# Substitutions in an antibody Fv directed at a GST N-terminal domain

The binder, an antibody Fv, covered a surface of helices, loops and a little strand on a GST N-terminal domain-containing protein from unclassified Candidatus Omnitrophota. This surface mixed acidic and basic side chains with exposed aromatic and other nonpolar groups.

Target sequence: MLELFHFEDCPYCQKVRRKLEALDVSYLSHPSPGGSIKREFLNRFMPDLQFPLLVDVEKNIFMFESDDICNYLEKTYAKSK

Starting Fv: VH: QVQLVQSGGGVVQPGRSLKLSCLASGYNFNLTSMNWVKQRPGRGLEWIGRISSYDDETHYNQDFKDRFTISRDKSKNTLYLQMNSLRPEDTAVYYCARLTDDDKQDWGQGTLVTVSS VL: DIQMTQSPSTLSASVGDRVTITCKASENIDGFLSWYQQKPGKAPKLLIYGASSLATGVPSRFSGSGSGTDFTLTISSLQPDDFATYYCGQEFDEPRTFGQGTKVEVK

Binder residues carry the prefix H: (heavy chain) or L: (light chain), and target residues have none. Numbering is sequential along each chain. All structures and effects came from computational prediction rather than measurement. Each mutant was built on and compared with the current lead, initially the starting Fv.

## 1. H:S52K

H:S52K, in CDR-H2, was predicted to be damaging. The serine had only grazed D68. The lysine lay against D68 and hydrogen-bonded to N71, but brought its positive charge near K75, and neighbouring H:S53 and H:Y54 lost contacts with D68. Repulsion and crowding may have outweighed the new bond.

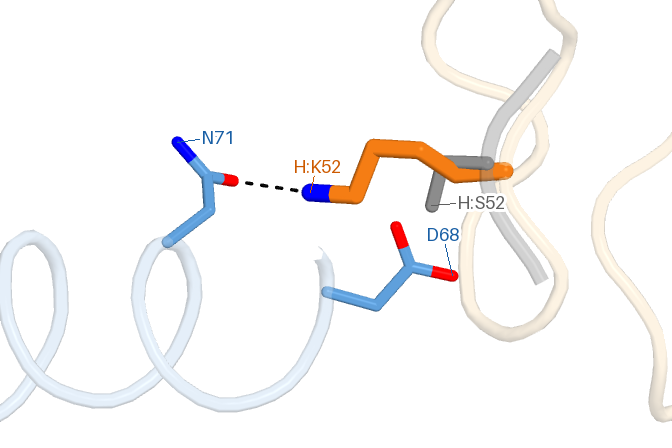
H:S52K with D68 and N71, showing the old side chain in gray, the new one in orange and target residues in blue. In every panel, a dashed line is a polar contact in that particular model; a bond that most other predictions lack is treated as absent in the text.

## 2. H:Y27F, H:S33D, H:T100E and L:Y49R

Together, H:Y27F and H:S33D (CDR-H1), H:T100E (CDR-H3) and L:Y49R (framework) gave a predicted loss. H:D33 gave up the serine's backbone hydrogen bond to E65 and sat near D68, while H:E100 bonded to Q50 but approached E65. L:R49 gained a hydrogen bond to Y12, and H:F27 lost a faint contact with D48. Adding acids beside an acidic patch was a plausible cause, although no substitution was isolated.

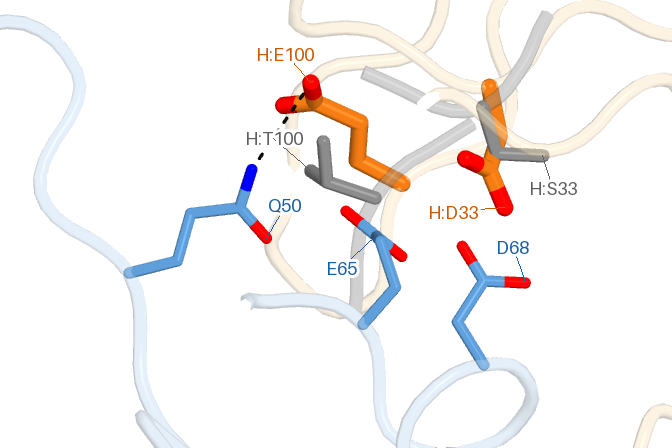
H:T100E and H:S33D with Q50, E65 and D68.

## 3. H:S33K, H:R50D, H:Y54I and H:K104Y

With H:S33K (CDR-H1), H:R50D and H:Y54I (CDR-H2), and H:K104Y (CDR-H3), predicted binding was weaker. H:K33 formed a salt bridge with D68, replacing the one lost at H:50. H:I54 kept M63 but no longer reached D68 or Y72, and H:Y104 lacked the lysine's hydrogen bond to the L49 backbone. The replacement salt bridge apparently could not offset the combined losses.

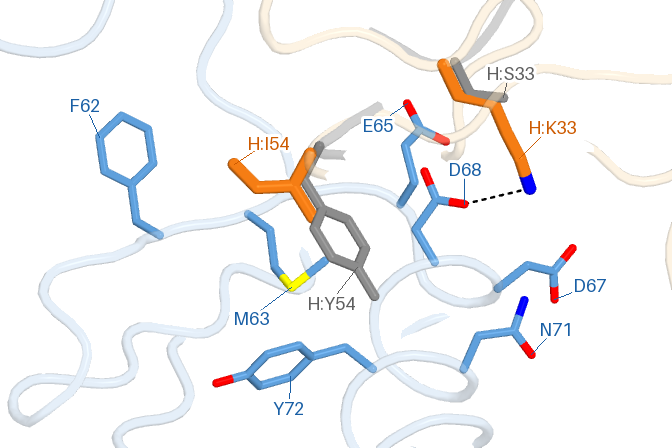
H:Y54I and H:S33K with M63, E65, D68 and Y72 among the surrounding target residues.

## 4. L:F32L

L:F32L, in CDR-L1, was predicted to be advantageous and became the current lead. Leucine nestled against P11, Y12 and K15, as phenylalanine had. The differences lay in the heavy chain: H:R50 added contacts with D67 and N71, and H:S52 bonded to D68, while H:Y54 lost touch with D68. The smaller hydrophobic side chain may have let the Fv seat better, but its own contacts did not explain the gain.

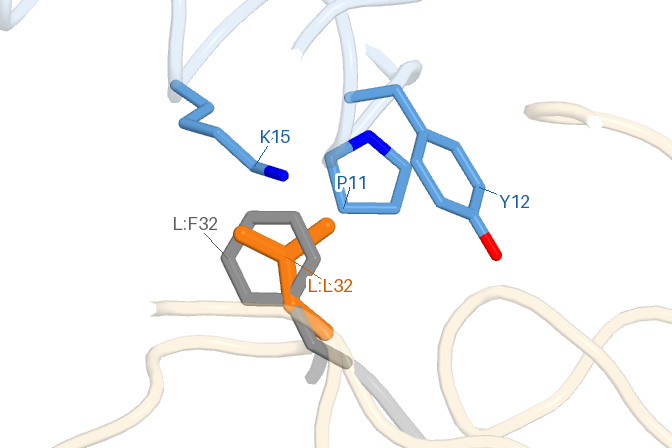
L:F32L with P11, Y12 and K15.

## 5. H:E57Y

H:E57Y, in CDR-H2, was predicted to be tolerated, without improving on the lead. The glutamate's salt bridge with K75 gave way to a tyrosine resting against that lysine. An aromatic ring can lie along a lysine side chain, which may have compensated for the lost charge pair.

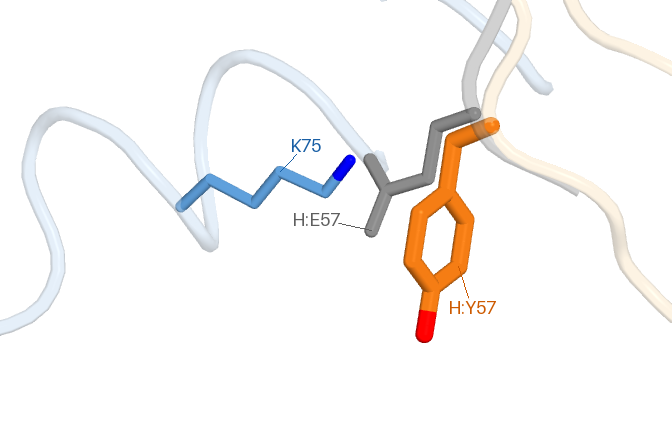
H:E57Y with K75.

## 6. L:G50Y

L:G50Y, in CDR-L2, produced a predicted loss. The glycine backbone had hydrogen-bonded to Y12, whereas the tyrosine pressed against P11 and Y12 without that bond. Both H:R50 and L:R96 lost contact with D67, suggesting that the added bulk shifted the Fv on the target.

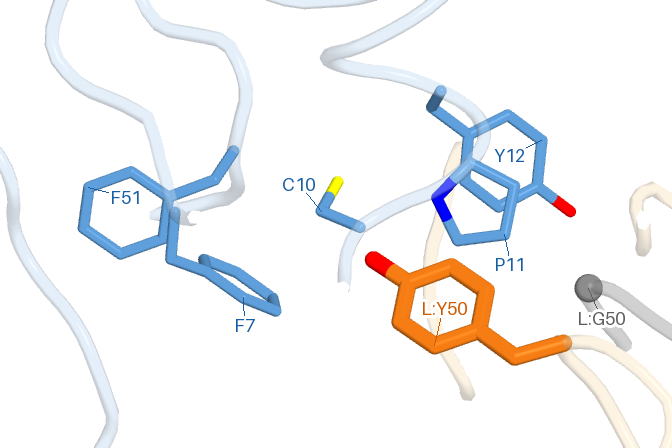
L:G50Y with F7, C10, P11, Y12 and F51.

## 7. H:Y27N, H:S33H, H:D101S and L:Y49R

Combining H:Y27N and H:S33H (CDR-H1), H:D101S (CDR-H3) and L:Y49R (framework) gave a large predicted loss. H:D101 had hydrogen-bonded to both the side chain and backbone of S66; serine bonded to E65 instead. H:H33 touched E65 without the earlier backbone bond, H:N27 made no lasting contact, and L:R49 only brushed Y12. Losing the S66 bonds was a likely contributor, though this mutant could not establish that.

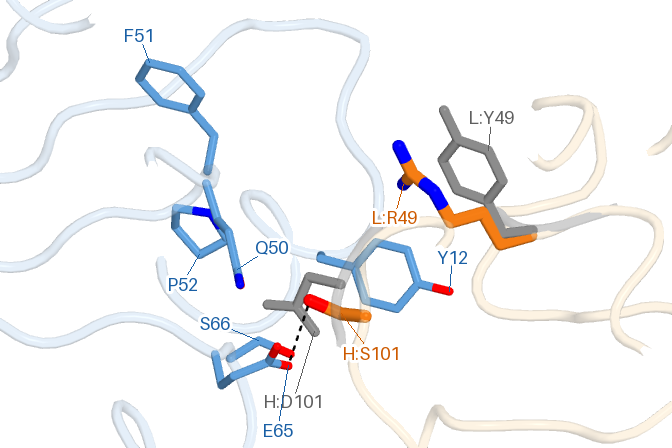
H:D101S and L:Y49R with Y12, Q50, F51, P52, E65 and S66.

## 8. L:G50L

L:G50L, in CDR-L2, weakened predicted binding. Like tyrosine, leucine exchanged the backbone hydrogen bond to Y12 for side-chain contact with P11 and Y12. That an aromatic and an aliphatic replacement both fared worse suggested that glycine allowed a close approach to this helix.

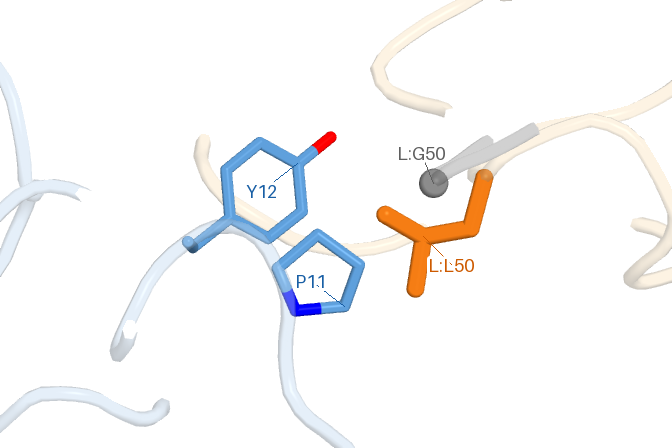
L:G50L with P11 and Y12.

## 9. H:R50P

H:R50P, in CDR-H2, was predicted to be damaging. Arginine had lain against D67, formed a salt bridge with D68 and hydrogen-bonded to N71. Proline kept none of these contacts, and H:S53 lost its backbone bond to D68. The acidic helix probably favored a long, basic side chain here, although proline may also have strained the backbone.

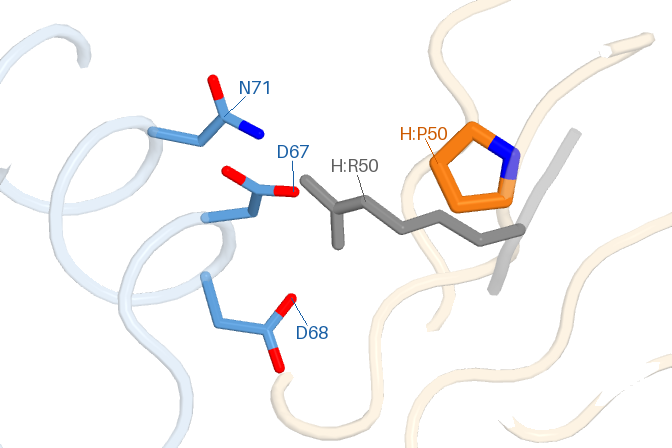
H:R50P with D67, D68 and N71.

## 10. L:G31T

L:G31T, in CDR-L1, left predicted binding about the same and was not retained. Threonine, like glycine, only skimmed P11. The bonds from L:G50 to Y12 and from H:R50 to N71 disappeared without evident cost, so bulk, more than the lost bond, may have explained the earlier results at L:50.

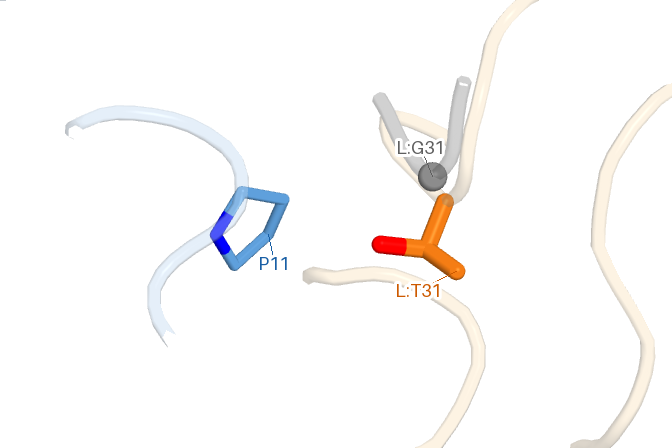
L:G31T with P11.

## 11. H:D101W

With H:D101W, in CDR-H3, predicted binding was far weaker. Aspartate had fitted among Y12, E65 and S66, hydrogen-bonding to S66 and, through its own backbone, to Q50. Tryptophan retained only contact with Y12. Together with the serine-containing mutant, this suggested a site suited to a compact carboxylate that accepts hydrogen bonds from S66.

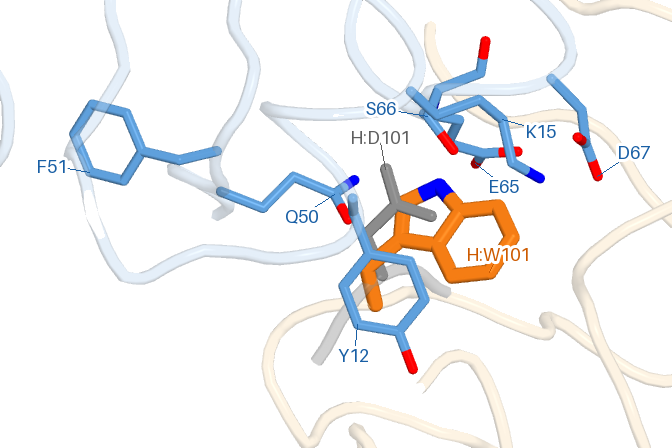
H:D101W with Y12, K15, Q50, F51, E65, S66 and D67.

## 12. L:L32I

L:L32I, in CDR-L1, was predicted to be neutral, so leucine stayed. Isoleucine covered the same residues, P11, Y12 and K15. The patch appeared to accept either branching pattern in an aliphatic side chain of this size.

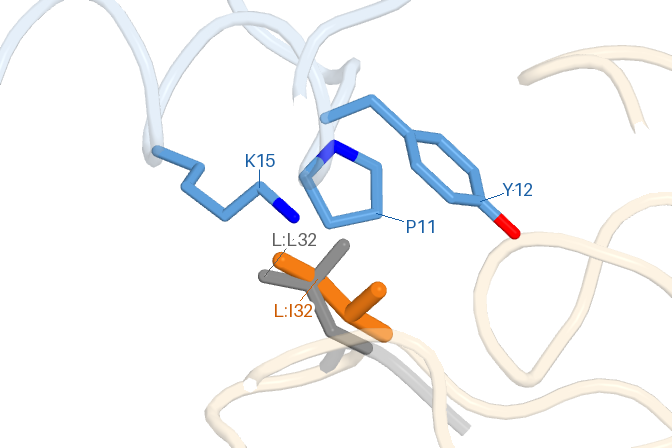
L:L32I with P11, Y12 and K15.

## 13. L:D30E

For L:D30E, in CDR-L1, there was no clear predicted gain or loss, and the lead stood. Glutamate preserved the salt bridge with R18 and also lay along its side chain. The extra methylene was accommodated without apparent benefit.

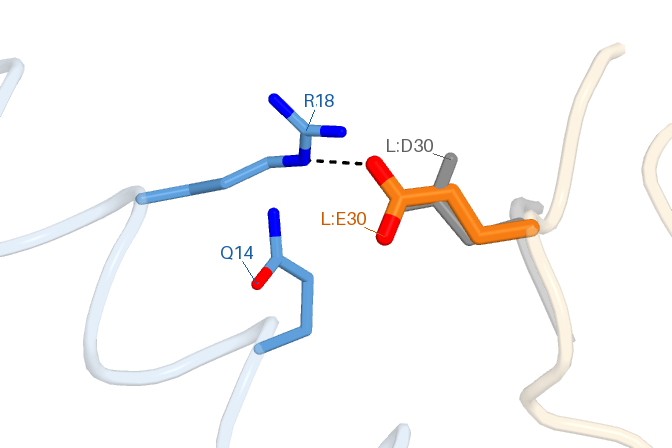
L:D30E with Q14 and R18.

## 14. L:E91D

L:E91D, in CDR-L3, was predicted to be tolerated but did not displace the lead. Aspartate kept the glutamate's hydrogen bond and close contact with Y12, as well as its backbone bond to K15. Either acid seemed long enough for this site.

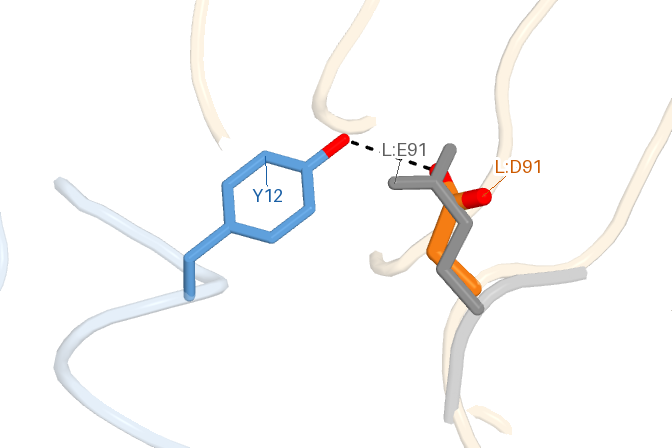
L:E91D with Y12.

## 15. H:S33A, H:S53A, H:T100A and L:E94L

The set of H:S33A (CDR-H1), H:S53A (CDR-H2), H:T100A (CDR-H3) and L:E94L (CDR-L3) made little predicted difference and was not kept. H:A33 and H:A53 preserved their backbone bonds to E65 and D68, respectively, although the side-chain bond from H:53 was lost. H:A100 touched E65 instead of Q50, and L:L94 removed a negative charge near D67. The replaced hydroxyls appeared dispensable, unless gains and losses cancelled.

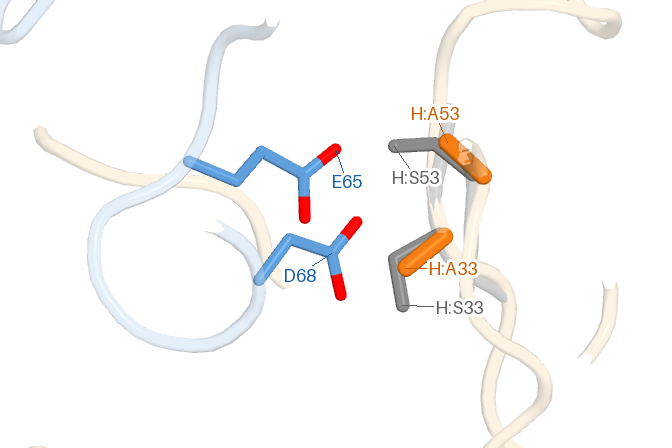
H:S33A and H:S53A with E65 and D68.

## 16. L:E94K

After L:E94K, in CDR-L3, predicted binding was essentially unchanged, and the lead remained. Lysine removed the like-charge pairing with D67 and hydrogen-bonded to N71. H:R50 gained salt bridges with E65 and D67, but H:S33, H:R50 and H:S52 lost hydrogen bonds. As in the leucine-containing mutant, relieving the apparent repulsion brought no net benefit.

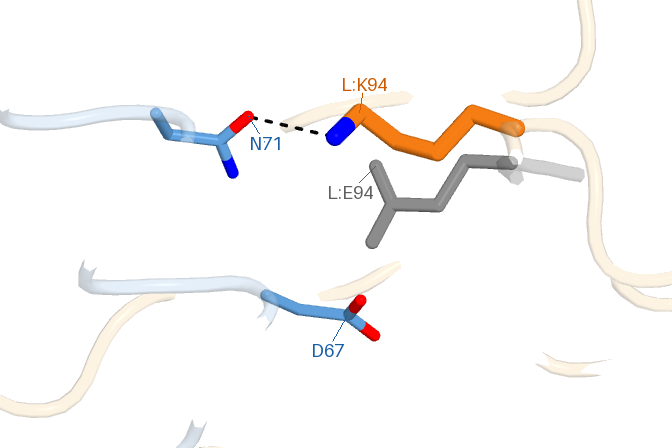
L:E94K with D67 and N71.

## 17. H:Y54I

On its own, H:Y54I, in CDR-H2, was predicted to be tolerated, and the lead was unchanged. Tyrosine had spanned I61, M63 and Y72, whereas isoleucine touched only M63. Hydrophobic contact with M63 may have sufficed, suggesting that the loss in mutant 3 arose from its other substitutions.

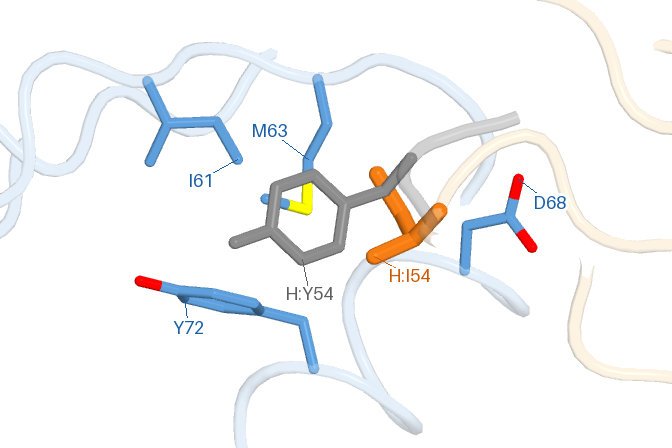
H:Y54I with I61, M63, D68 and Y72.

## 18. H:T100G, L:D30Y, L:G31R and L:E91D

Together, H:T100G (CDR-H3), L:D30Y and L:G31R (CDR-L1), and L:E91D (CDR-L3) gave a predicted gain and became the current lead. L:R31 formed a new salt bridge with D9 and lay against P11, which glycine had only grazed. L:Y30 replaced the salt bridge to R18 with contact along its side chain. L:D91 kept only its backbone bond to K15, and H:G100 left Q50, which H:K104 now touched. Reaching D9 was a plausible source of the gain, but only L:E91D had been tested alone, with no clear effect.

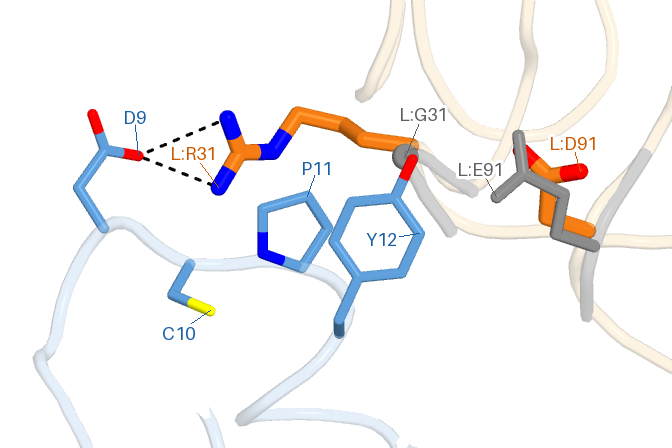
L:E91D and L:G31R with D9, C10, P11 and Y12.

## Final design and target preferences

The best design was mutant 18, carrying H:T100G, L:D30Y, L:G31R, L:F32L and L:E91D. Its predicted binding was far stronger than that of the starting Fv, and its interface was modelled with confidence.

Final Fv: VH: QVQLVQSGGGVVQPGRSLKLSCLASGYNFNLTSMNWVKQRPGRGLEWIGRISSYDDETHYNQDFKDRFTISRDKSKNTLYLQMNSLRPEDTAVYYCARLGDDDKQDWGQGTLVTVSS VL: DIQMTQSPSTLSASVGDRVTITCKASENIYRLLSWYQQKPGKAPKLLIYGASSLATGVPSRFSGSGSGTDFTLTISSLQPDDFATYYCGQDFDEPRTFGQGTKVEVK

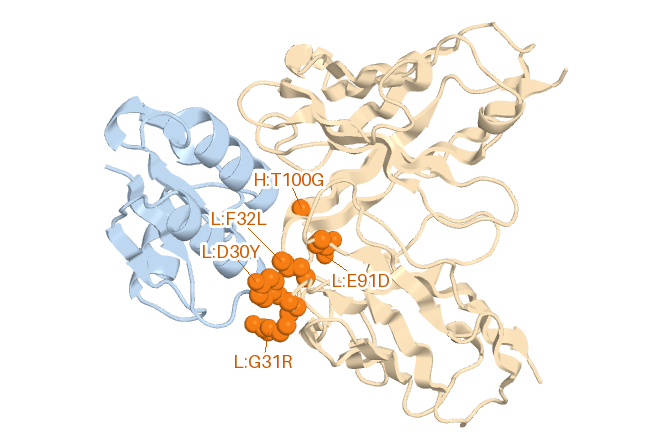
The final complex, with the target in pale blue, the binder in pale orange and side chains that differ from the start as orange spheres.

On the acidic stretch from E65 to D68, the predictions favored aspartate at H:101, hydrogen-bonded to S66, and arginine at H:50, paired with D68. Small residues suited H:33 and H:53, which bonded through their backbones, and L:R96 complemented D67. Nearby, M63 accepted tyrosine or isoleucine at H:54, and K75 accepted glutamate or tyrosine at H:57.

Around P11, Y12 and K15, the predictions favored a medium-sized aliphatic residue at L:32 and glycine at L:50, with either acid accepted at L:91. Arginine at L:31 facing D9, tyrosine at L:30 against R18 and glycine at H:100 were supported only as a group.

The predictions argued against losing H:D101 or H:R50, placing bulky residues at L:50 and putting lysine at H:52 near K75. Less firmly, they also disfavored extra acids facing E65 and D68.